Side-chain changes in a minibinder against a Toprim domain-containing protein

A tryptophan projects from one helix of the target, a Toprim domain-containing protein from Nitrosopumilales, and a minibinder of 78 residues is modelled lying across it. All structures and binding effects described here are computed predictions, not measurements.

Target sequence: MVSLYGFVENLGNKRHWQIEQTQNQYIKLWSNIEFSFENYLIFPVTIEIMQLTELEIEDMKNFINSLNLKNDSIVVVEGKRDSTALRNLGFCGKLCEFHRFKGLARFVDSVASYKNIIVLLDGDRKGKYLTSKIITQLERRTKVDLSFKRKLARITRGKIRYIEDLAMYTQFFQ

Starting binder: SEEVRRALERVINNLDGKVLPKFLKFLRRIIELAKEGTPESRKEFRKVGMELTKYMEENTSDETFKLFLEFLQIVASQ

Co-folded model of the target and the binder:
Amino acid sequence: MVSLYGFVENLGNKRHWQIEQTQNQYIKLWSNIEFSFENYLIFPVTIEIMQLTELEIEDMKNFINSLNLKNDSIVVVEGKRDSTALRNLGFCGKLCEFHRFKGLARFVDSVASYKNIIVLLDGDRKGKYLTSKIITQLERRTKVDLSFKRKLARITRGKIRYIEDLAMYTQFFQ
Amino acid sequence: SEEVRRALERVINNLDGKVLPKFLKFLRRIIELAKEGTPESRKEFRKVGMELTKYMEENTSDETFKLFLEFLQIVASQ
């Protein structure tokens, strides 16, 4: 029995006859899959995975709705790409971009009047450092809310390191 | 069946926001055609399967396309 793994490894820069032979093997593969679908009843597992993926998208919609419902709050992100990603998903609340301020002191003075500061900074070393600095400067003056960042990590299963990567969900938000 | 689950998860976790919705639409169509079970739906099943394969080859990385072919291989071996 010839393994498809060896066949797959040579997909780049193919000669014309190799492309035709590759297409014939794909045709054979799909014919075998058709037989397996009829005889082995794999639809429930495949449908379950598709439904879990759709649940992730629904959870993301609910996340944006919960952000919009948070009263007297401002969301802080790092930059314009992050704010654009949130706006494209339908976030319509108050938003600020940390990089527009001339340092931490100016940022703190600008946002300290809000009752809730929702921190949505990136999950990299710089974002974590900035998050800790924001907490230190603001925790005695107002509420610094990290629960939305934690919920986002849970919804995406940690796959989103940068807030701007939320743009991947935009196509589902019509 | 657990092997199929893991293989499908590996594919999905490596698709970007342009490809993922198209991939799910293809899969749903393929499942619908398999459930119909008519000679016409079986011909269409193979056609849609080849269209999905071409789309994935053209729109994903070589590594992701390998994961997709592994998924198909695992399904075929069931």

The tryptophan is the target's Trp30. The binder has four helices: the first two meet the target around Thr46, Ile49 and Met50, while the third and fourth flank Trp30. Each mutant is made from, and compared with, the best design so far, called the incumbent. Changed residues always belong to the binder, and the residues they touch to the target.

(1) Arg28 to Val and Ile31 to Val both fall in helix 2. The arginine lies against the target's Met50 and forms a salt bridge with Glu54, while the isoleucine rests on Phe43, Thr46 and Ile47. Basically, the pair pushes predicted binding downward. The mutant cannot be placed with confidence, and the incumbent stays. Valine offers no charge and less reach, so either loss could be responsible.

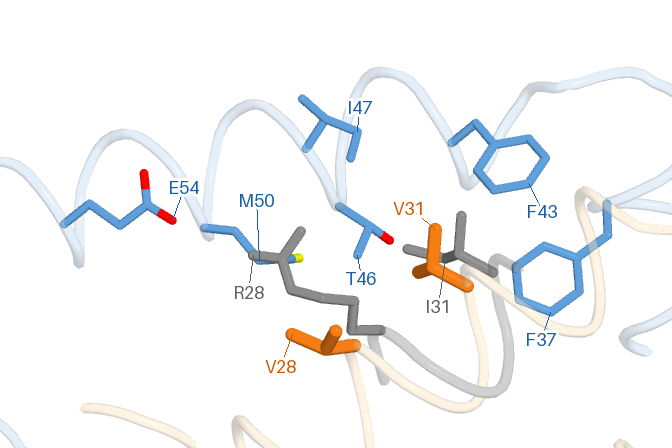
Ile31 to Val and Arg28 to Val near the target's Phe43, Thr46, Ile47, Met50 and Glu54, with old side chains gray, new ones orange and target residues blue. In every panel, a dashed line is a polar contact in that particular model; the description keeps to bonds found in a majority of the models.

(2) Glu9 to Val alters a helix 1 residue touching the target's Ile49, and Phe45 to Asn replaces a helix 3 ring set against Trp30, Ile33 and Glu34. For this variant, binding to the target probably deteriorates. No reliable complex emerges, and the changes are dropped. Putting a small polar amide on a largely nonpolar patch seems the likelier cause.

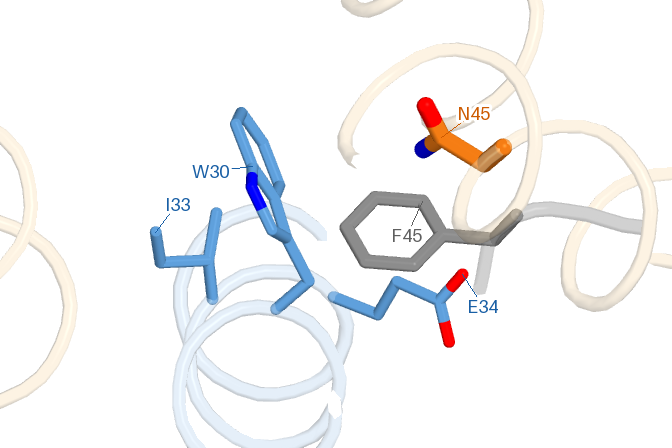
Phe45 to Asn beside the target's Trp30, Ile33 and Glu34.

(3) What is modelled here is Leu24 to Val, where the leucine touches the target's Thr53, with Arg42 to Lys, where the arginine pairs with Glu34 and Glu38. Binding appears unaffected, and the incumbent stands. The valine meets Met50 instead, and the lysine keeps the bridge to Glu38 while only leaning on Glu34. Retaining the positive charge may be enough.

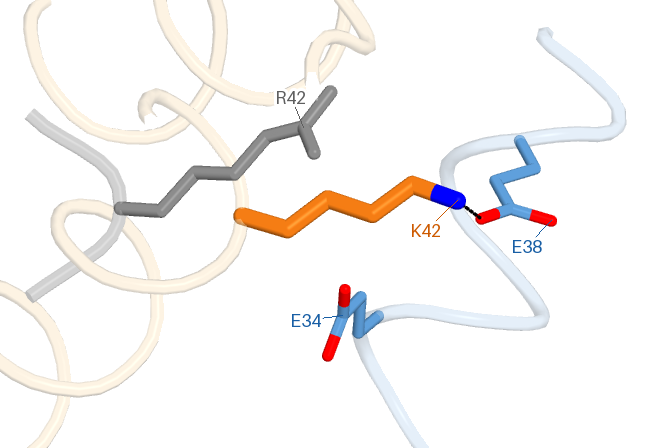
Arg42 to Lys with the target's Glu34 and Glu38.

(4) Phe45 to Tyr adds a hydroxyl to the ring that meets the target's Trp30, Ile33 and Glu34. Gly49 to Phe, a turn away, enlarges a residue whose backbone hydrogen-bonds to Trp30. In essence, the combination lowers predicted binding. It yields no trustworthy pose and is discarded. Glycine presumably lets helix 3 approach the tryptophan closely, which a ring would prevent, although the hydroxyl may also be unwelcome.

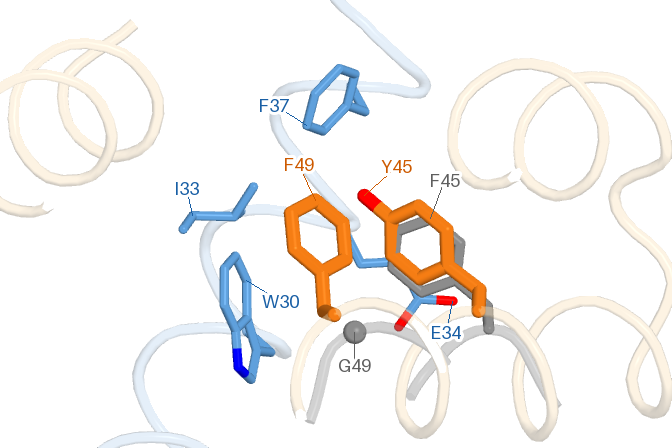
Phe45 to Tyr and Gly49 to Phe near the target's Trp30, Ile33, Glu34 and Phe37.

(5) Pro21 to Gln and Ile30 to Tyr change helix 2, where the proline touches the target's Gln171 and Phe172 and the isoleucine touches Trp30. Binding probably persists unchanged, so neither is kept. The glutamine finds no stable partner, and the tyrosine reaches Ile42. Binder Phe26 gains contact with Trp30 as binder Leu52 loses it, suggesting that local repacking absorbs the changes.

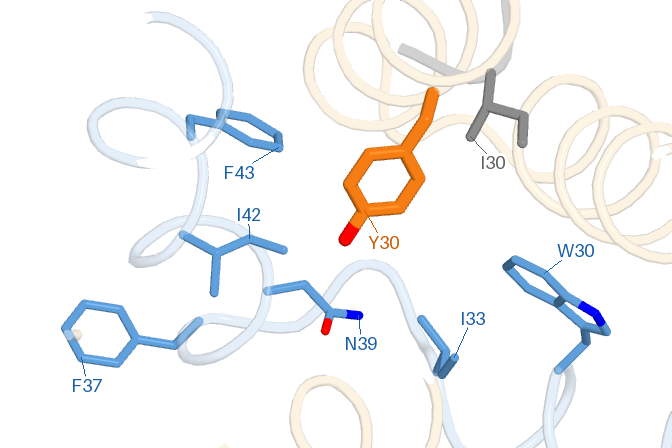
Ile30 to Tyr among the target's Trp30, Ile33, Phe37, Ile42 and Phe43.

(6) This mutant combines Gly49 to Trp, at the backbone hydrogen bond to the target's Trp30, with Glu57 to Arg, at a helix 3 position that grazes Gln23 and Tyr26. It appears to impair binding. The model cannot settle on an arrangement, and the incumbent remains. As in mutant 4, a large ring in place of the glycine plausibly crowds Trp30.

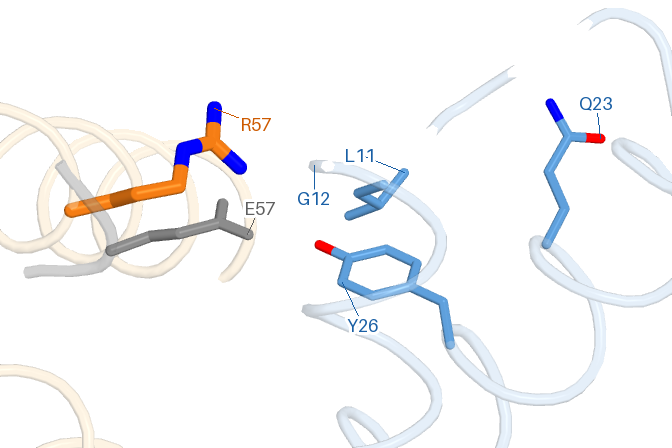
Glu57 to Arg near the target's Leu11, Gln23 and Tyr26.

(7) Phe45 to Ala removes the ring lying on the target's Trp30, Ile33 and Glu34. Ala76 to Leu enlarges a helix 4 residue that touches Asn32 and hydrogen-bonds through its backbone to Ser36. Together they drive predicted binding down. The mutant has no dependable pose and is set aside. Every replacement of Phe45 so far accompanies a decline, which suggests that the ring matters, though none is tested alone.

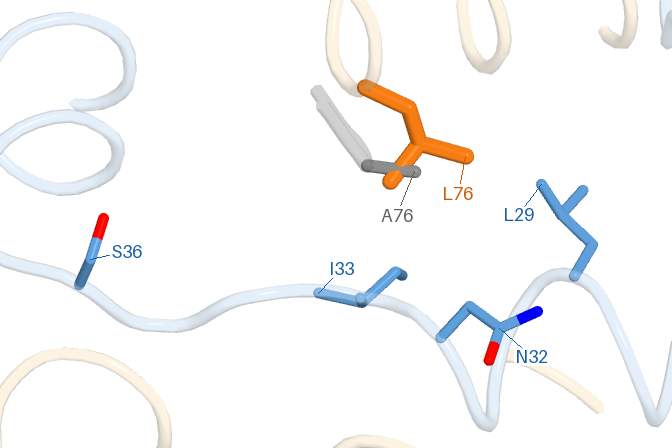
Ala76 to Leu beside the target's Leu29, Asn32, Ile33 and Ser36.

(8) Leu8 to Met changes a helix 1 contact with the target's Thr46 and Ile49, and Pro21 to Asp changes the contact with Gln171 and Phe172. Binding probably stays about level, leaving the incumbent in place. Methionine, similarly sized and nonpolar, keeps the leucine's partners, while the aspartate retains only Phe172. Binder Arg42 loses its bridge to Glu34 without evident net cost.

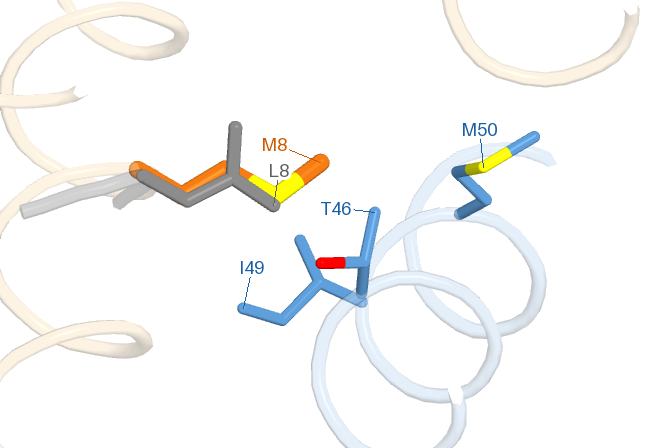
Leu8 to Met with the target's Thr46, Ile49 and Met50.

(9) The model next receives Ile12 to Val, at a helix 1 position barely reaching the target's Ile49, and Ile30 to Leu, against Trp30. These appear to leave binding unaffected and are not retained. Both new residues reproduce the old contacts, as might be expected when one branched nonpolar side chain replaces another.

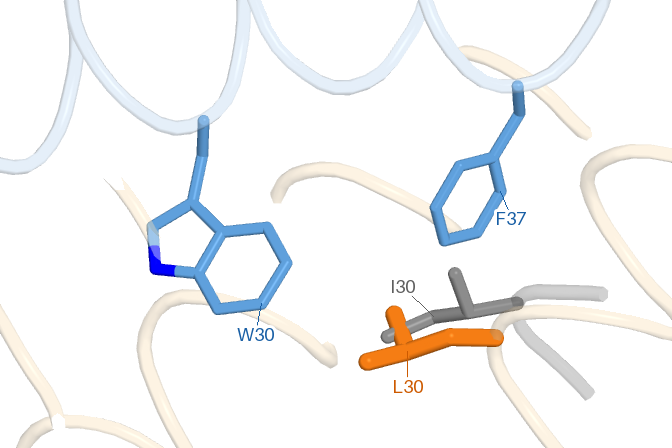
Ile30 to Leu near the target's Trp30 and Phe37.

(10) Glu57 to Lys reverses a charge that brushes the target's Gln23 and Tyr26, and Glu70 to Asp shortens a helix 4 residue with no lasting target contact. Basically, predicted binding moves nowhere, and the incumbent holds. The lysine only skims Tyr26, and the aspartate remains unengaged. Tolerance of a positive charge at position 57 points further toward Gly49 to Trp as the difficulty in mutant 6.

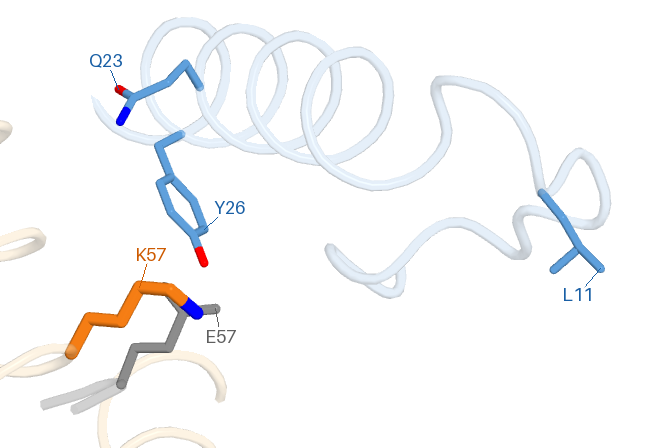
Glu57 to Lys near the target's Leu11, Gln23 and Tyr26.

(11) Leu27 to Ser shrinks a helix 2 residue on the target's Met50, and Gln73 to Asn shortens a helix 4 residue on Leu4. For this variant, binding is probably much the same, and nothing is carried forward. The serine still meets Met50, whereas the asparagine leaves Leu4 and just reaches Leu29. Binder Leu24 now also covers Met50, perhaps making up for the lost bulk.

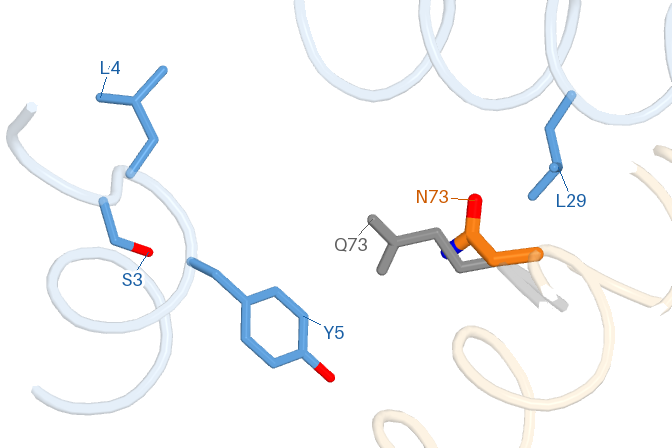
Gln73 to Asn with the target's Leu4, Tyr5 and Leu29.

(12) Leu20 to Ile, in helix 2, and Glu70 to Thr, in helix 4, replace residues without a consistent target partner. The pair appears to make no real difference to binding, so the incumbent continues. The isoleucine gains the target's Phe172, the threonine stays free, and binder Arg42 loses its bridge to Glu34. These shifts may be minor or may cancel.

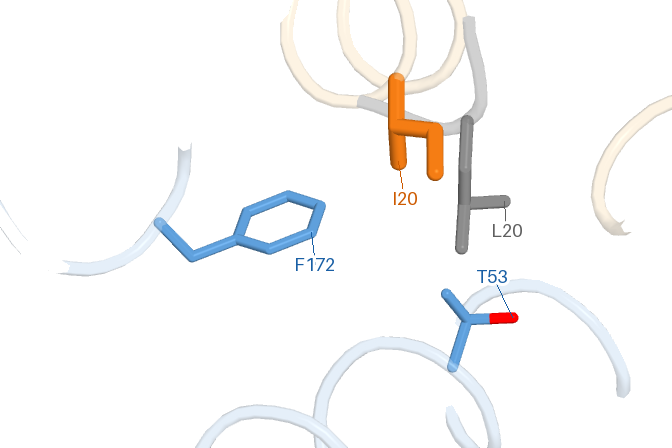
Leu20 to Ile near the target's Thr53 and Phe172.

(13) Leu24 to His alters the contact with the target's Thr53. The binder's own Thr53 to Leu replaces a helix 3 residue that lies on Tyr26 and hydrogen-bonds to Trp30. The net effect is to push predicted binding downward. No confident placement is found, and the mutant is dropped. Leucine's side chain cannot hydrogen-bond, and histidine brings a polar ring to a position where valine is tolerated; either might explain the result.

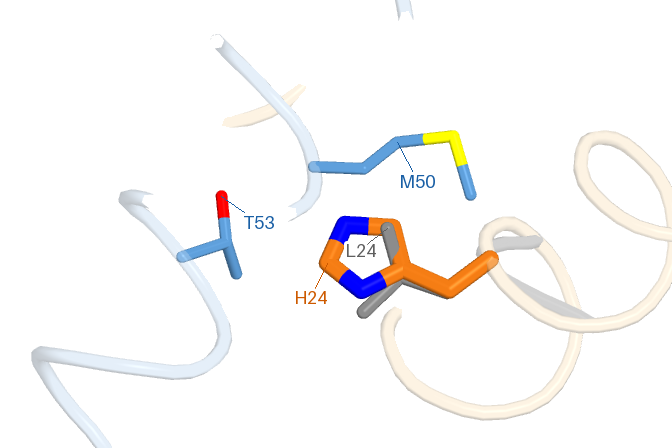
Leu24 to His near the target's Met50 and Thr53, with the mutant laid onto the earlier design's pose.

(14) Pro21 to Lys revisits the contact with the target's Gln171 and Phe172, while Met50 to Phe changes a helix 3 residue on Tyr26 and Ile27. Binding probably improves, and this mutant becomes the incumbent. The lysine keeps the proline's partners and hydrogen-bonds to the backbone of Gln171. The phenylalanine extends the methionine's coverage to Gln23, and binder Glu57 now hydrogen-bonds to Tyr26. A long hydrogen-bond donor and a broader nonpolar face may each contribute.

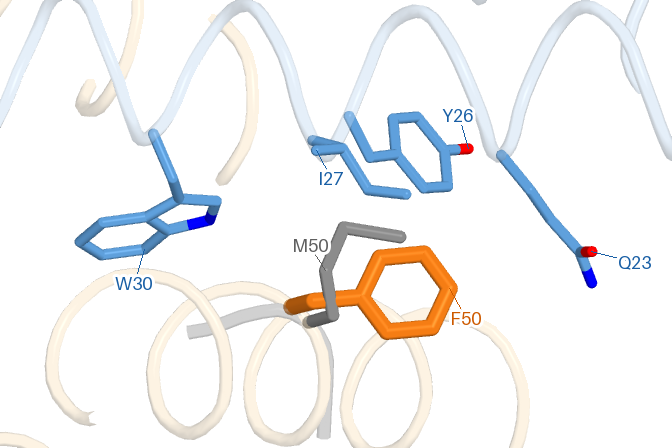
Met50 to Phe with the target's Gln23, Tyr26, Ile27 and Trp30.

(15) Modelled on this background are Leu52 to Trp, where the leucine touches the target's Trp30, and Thr53 to Gln, where the threonine touches Tyr26 and hydrogen-bonds to Trp30. They appear to enhance binding, and both are carried forward. The glutamine preserves the threonine's interactions, but the new tryptophan has no steady hold on the target. Farther off, binder Asn13 gains a hydrogen bond to Lys159, and binder Leu20 and Leu24 reach the target's Thr53 and Met50, respectively, while some other packing is lost. The local contacts do not explain the gain, which may reflect a resettling of the helices.

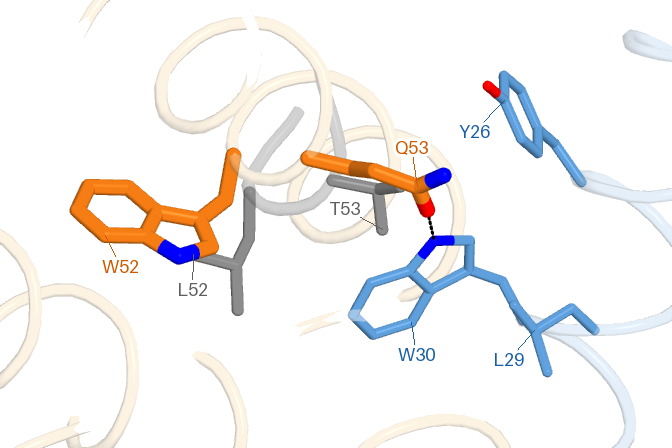
Thr53 to Gln and Leu52 to Trp beside the target's Tyr26, Leu29 and Trp30.

(16) Glu9 to Ile and Asn13 to Asp lie in helix 1, where the glutamate rests on the target's Ile49 and the asparagine hydrogen-bonds to the loop residue Lys159. Basically, the pair pushes predicted binding upward, giving a new incumbent. The isoleucine stays on Ile49, and the aspartate forms a salt bridge with Lys159. Each seems a closer chemical match, nonpolar to nonpolar and acid to base, though their shares cannot be separated.

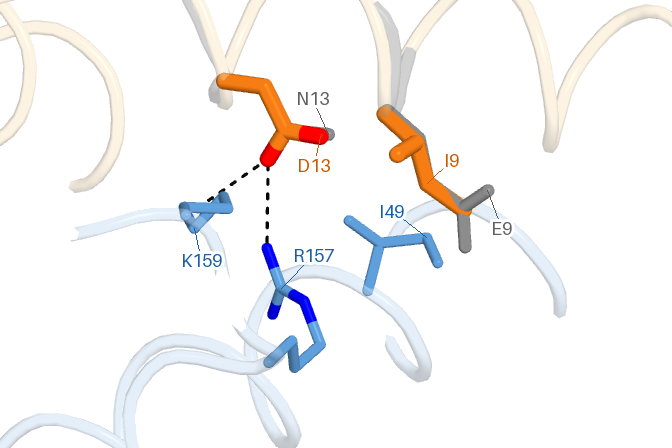
Asn13 to Asp and Glu9 to Ile near the target's Ile49, Arg157 and Lys159, with the old binder laid onto the new pose.

(17) Leu8 to Trp enlarges the residue on the target's Thr46 and Ile49. Arg46 to Val shortens a helix 3 residue that lies along Trp30 and Ser31 and pairs with Glu34. For this variant, binding probably deteriorates, and the incumbent is retained. The tryptophan gains no new partner, and the valine adds Ile27 but forfeits the salt bridge. Binder Val75 also loses Phe37. The missing charge, or excess bulk where methionine fits, could be the cause.

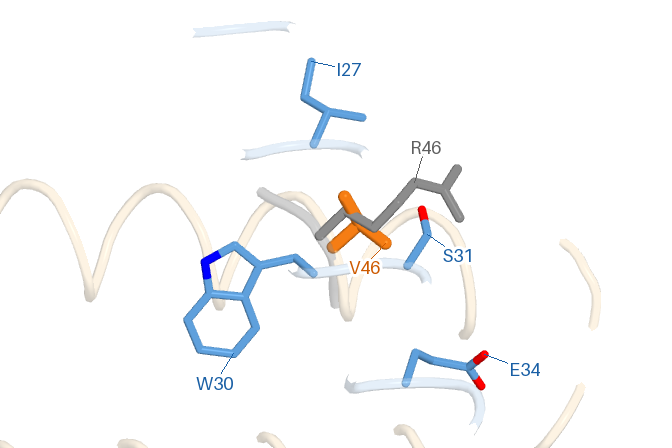
Arg46 to Val with the target's Ile27, Trp30, Ser31 and Glu34.

(18) Phe71 to Trp and Leu72 to Gly are neighbours in helix 4, where the phenylalanine has no regular target contact and the leucine lies on the target's Trp30 and Ile33. The combination appears to enhance binding and is adopted. The new tryptophan packs against Trp30 and Phe37, while the glycine only grazes Leu29 and Ile33. Removing the leucine may make room for the larger ring, so the changes could depend on each other.

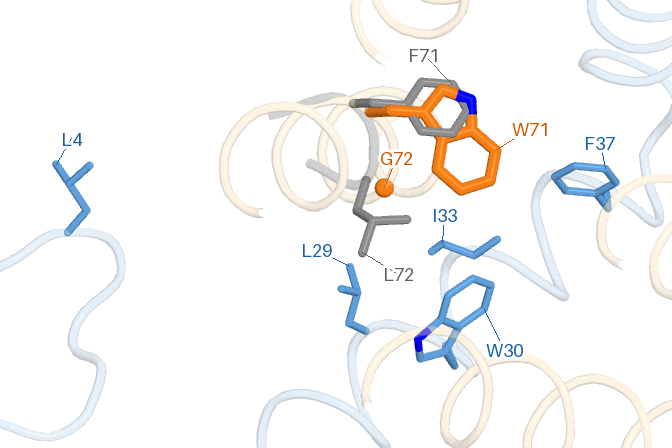
Leu72 to Gly and Phe71 to Trp among the target's Leu29, Trp30, Ile33 and Phe37.

Mutant 18 is the best design overall, carrying the changes of mutants 14, 15, 16 and 18. Its predicted binding is far better than that of the starting design, and its interface is modelled with confidence.

Final binder: SEEVRRALIRVIDNLDGKVLKKFLKFLRRIIELAKEGTPESRKEFRKVGFEWQKYMEENTSDETFKLFLEWGQIVASQ

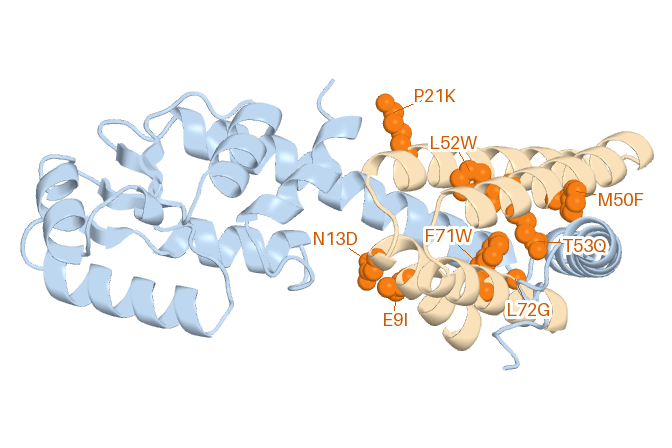
The whole final complex, with the target pale blue, the binder pale orange and the side chains that differ from the start as orange spheres.

Because the changes come in pairs, the preferences at individual positions are inferences. The predictions favor, above all, a close enclosure of the target's Trp30 and nearby Phe37. The binder supplies this with Phe45, with Trp71 beside Gly72, with a glycine at 49 whose backbone bonds to Trp30, and with a hydrogen-bonding side chain such as glutamine at 53. Binder Phe50 covers the adjacent Gln23 and Tyr26.

The target's surface from Phe43 to Met50 suits medium-sized nonpolar residues, such as binder Leu8, Ile9, Leu24 and Ile31. Around it, the predictions favor complementary charges: Asp13 for the target's Arg157 and Lys159, Arg28 for Glu54, and arginine or lysine at 42 for the acidic patch of Glu34 and Glu38. Binder Lys21 offers a donor to the backbone of the target's Gln171, whereas binder positions 30, 57 and 70 appear permissive.

The predictions argue most consistently against replacing binder Phe45 or putting a large ring at 49. More tentatively, they disfavor shortening Arg28 and Ile31 together, combining histidine at 24 with leucine at 53, and combining tryptophan at 8 with valine at 46.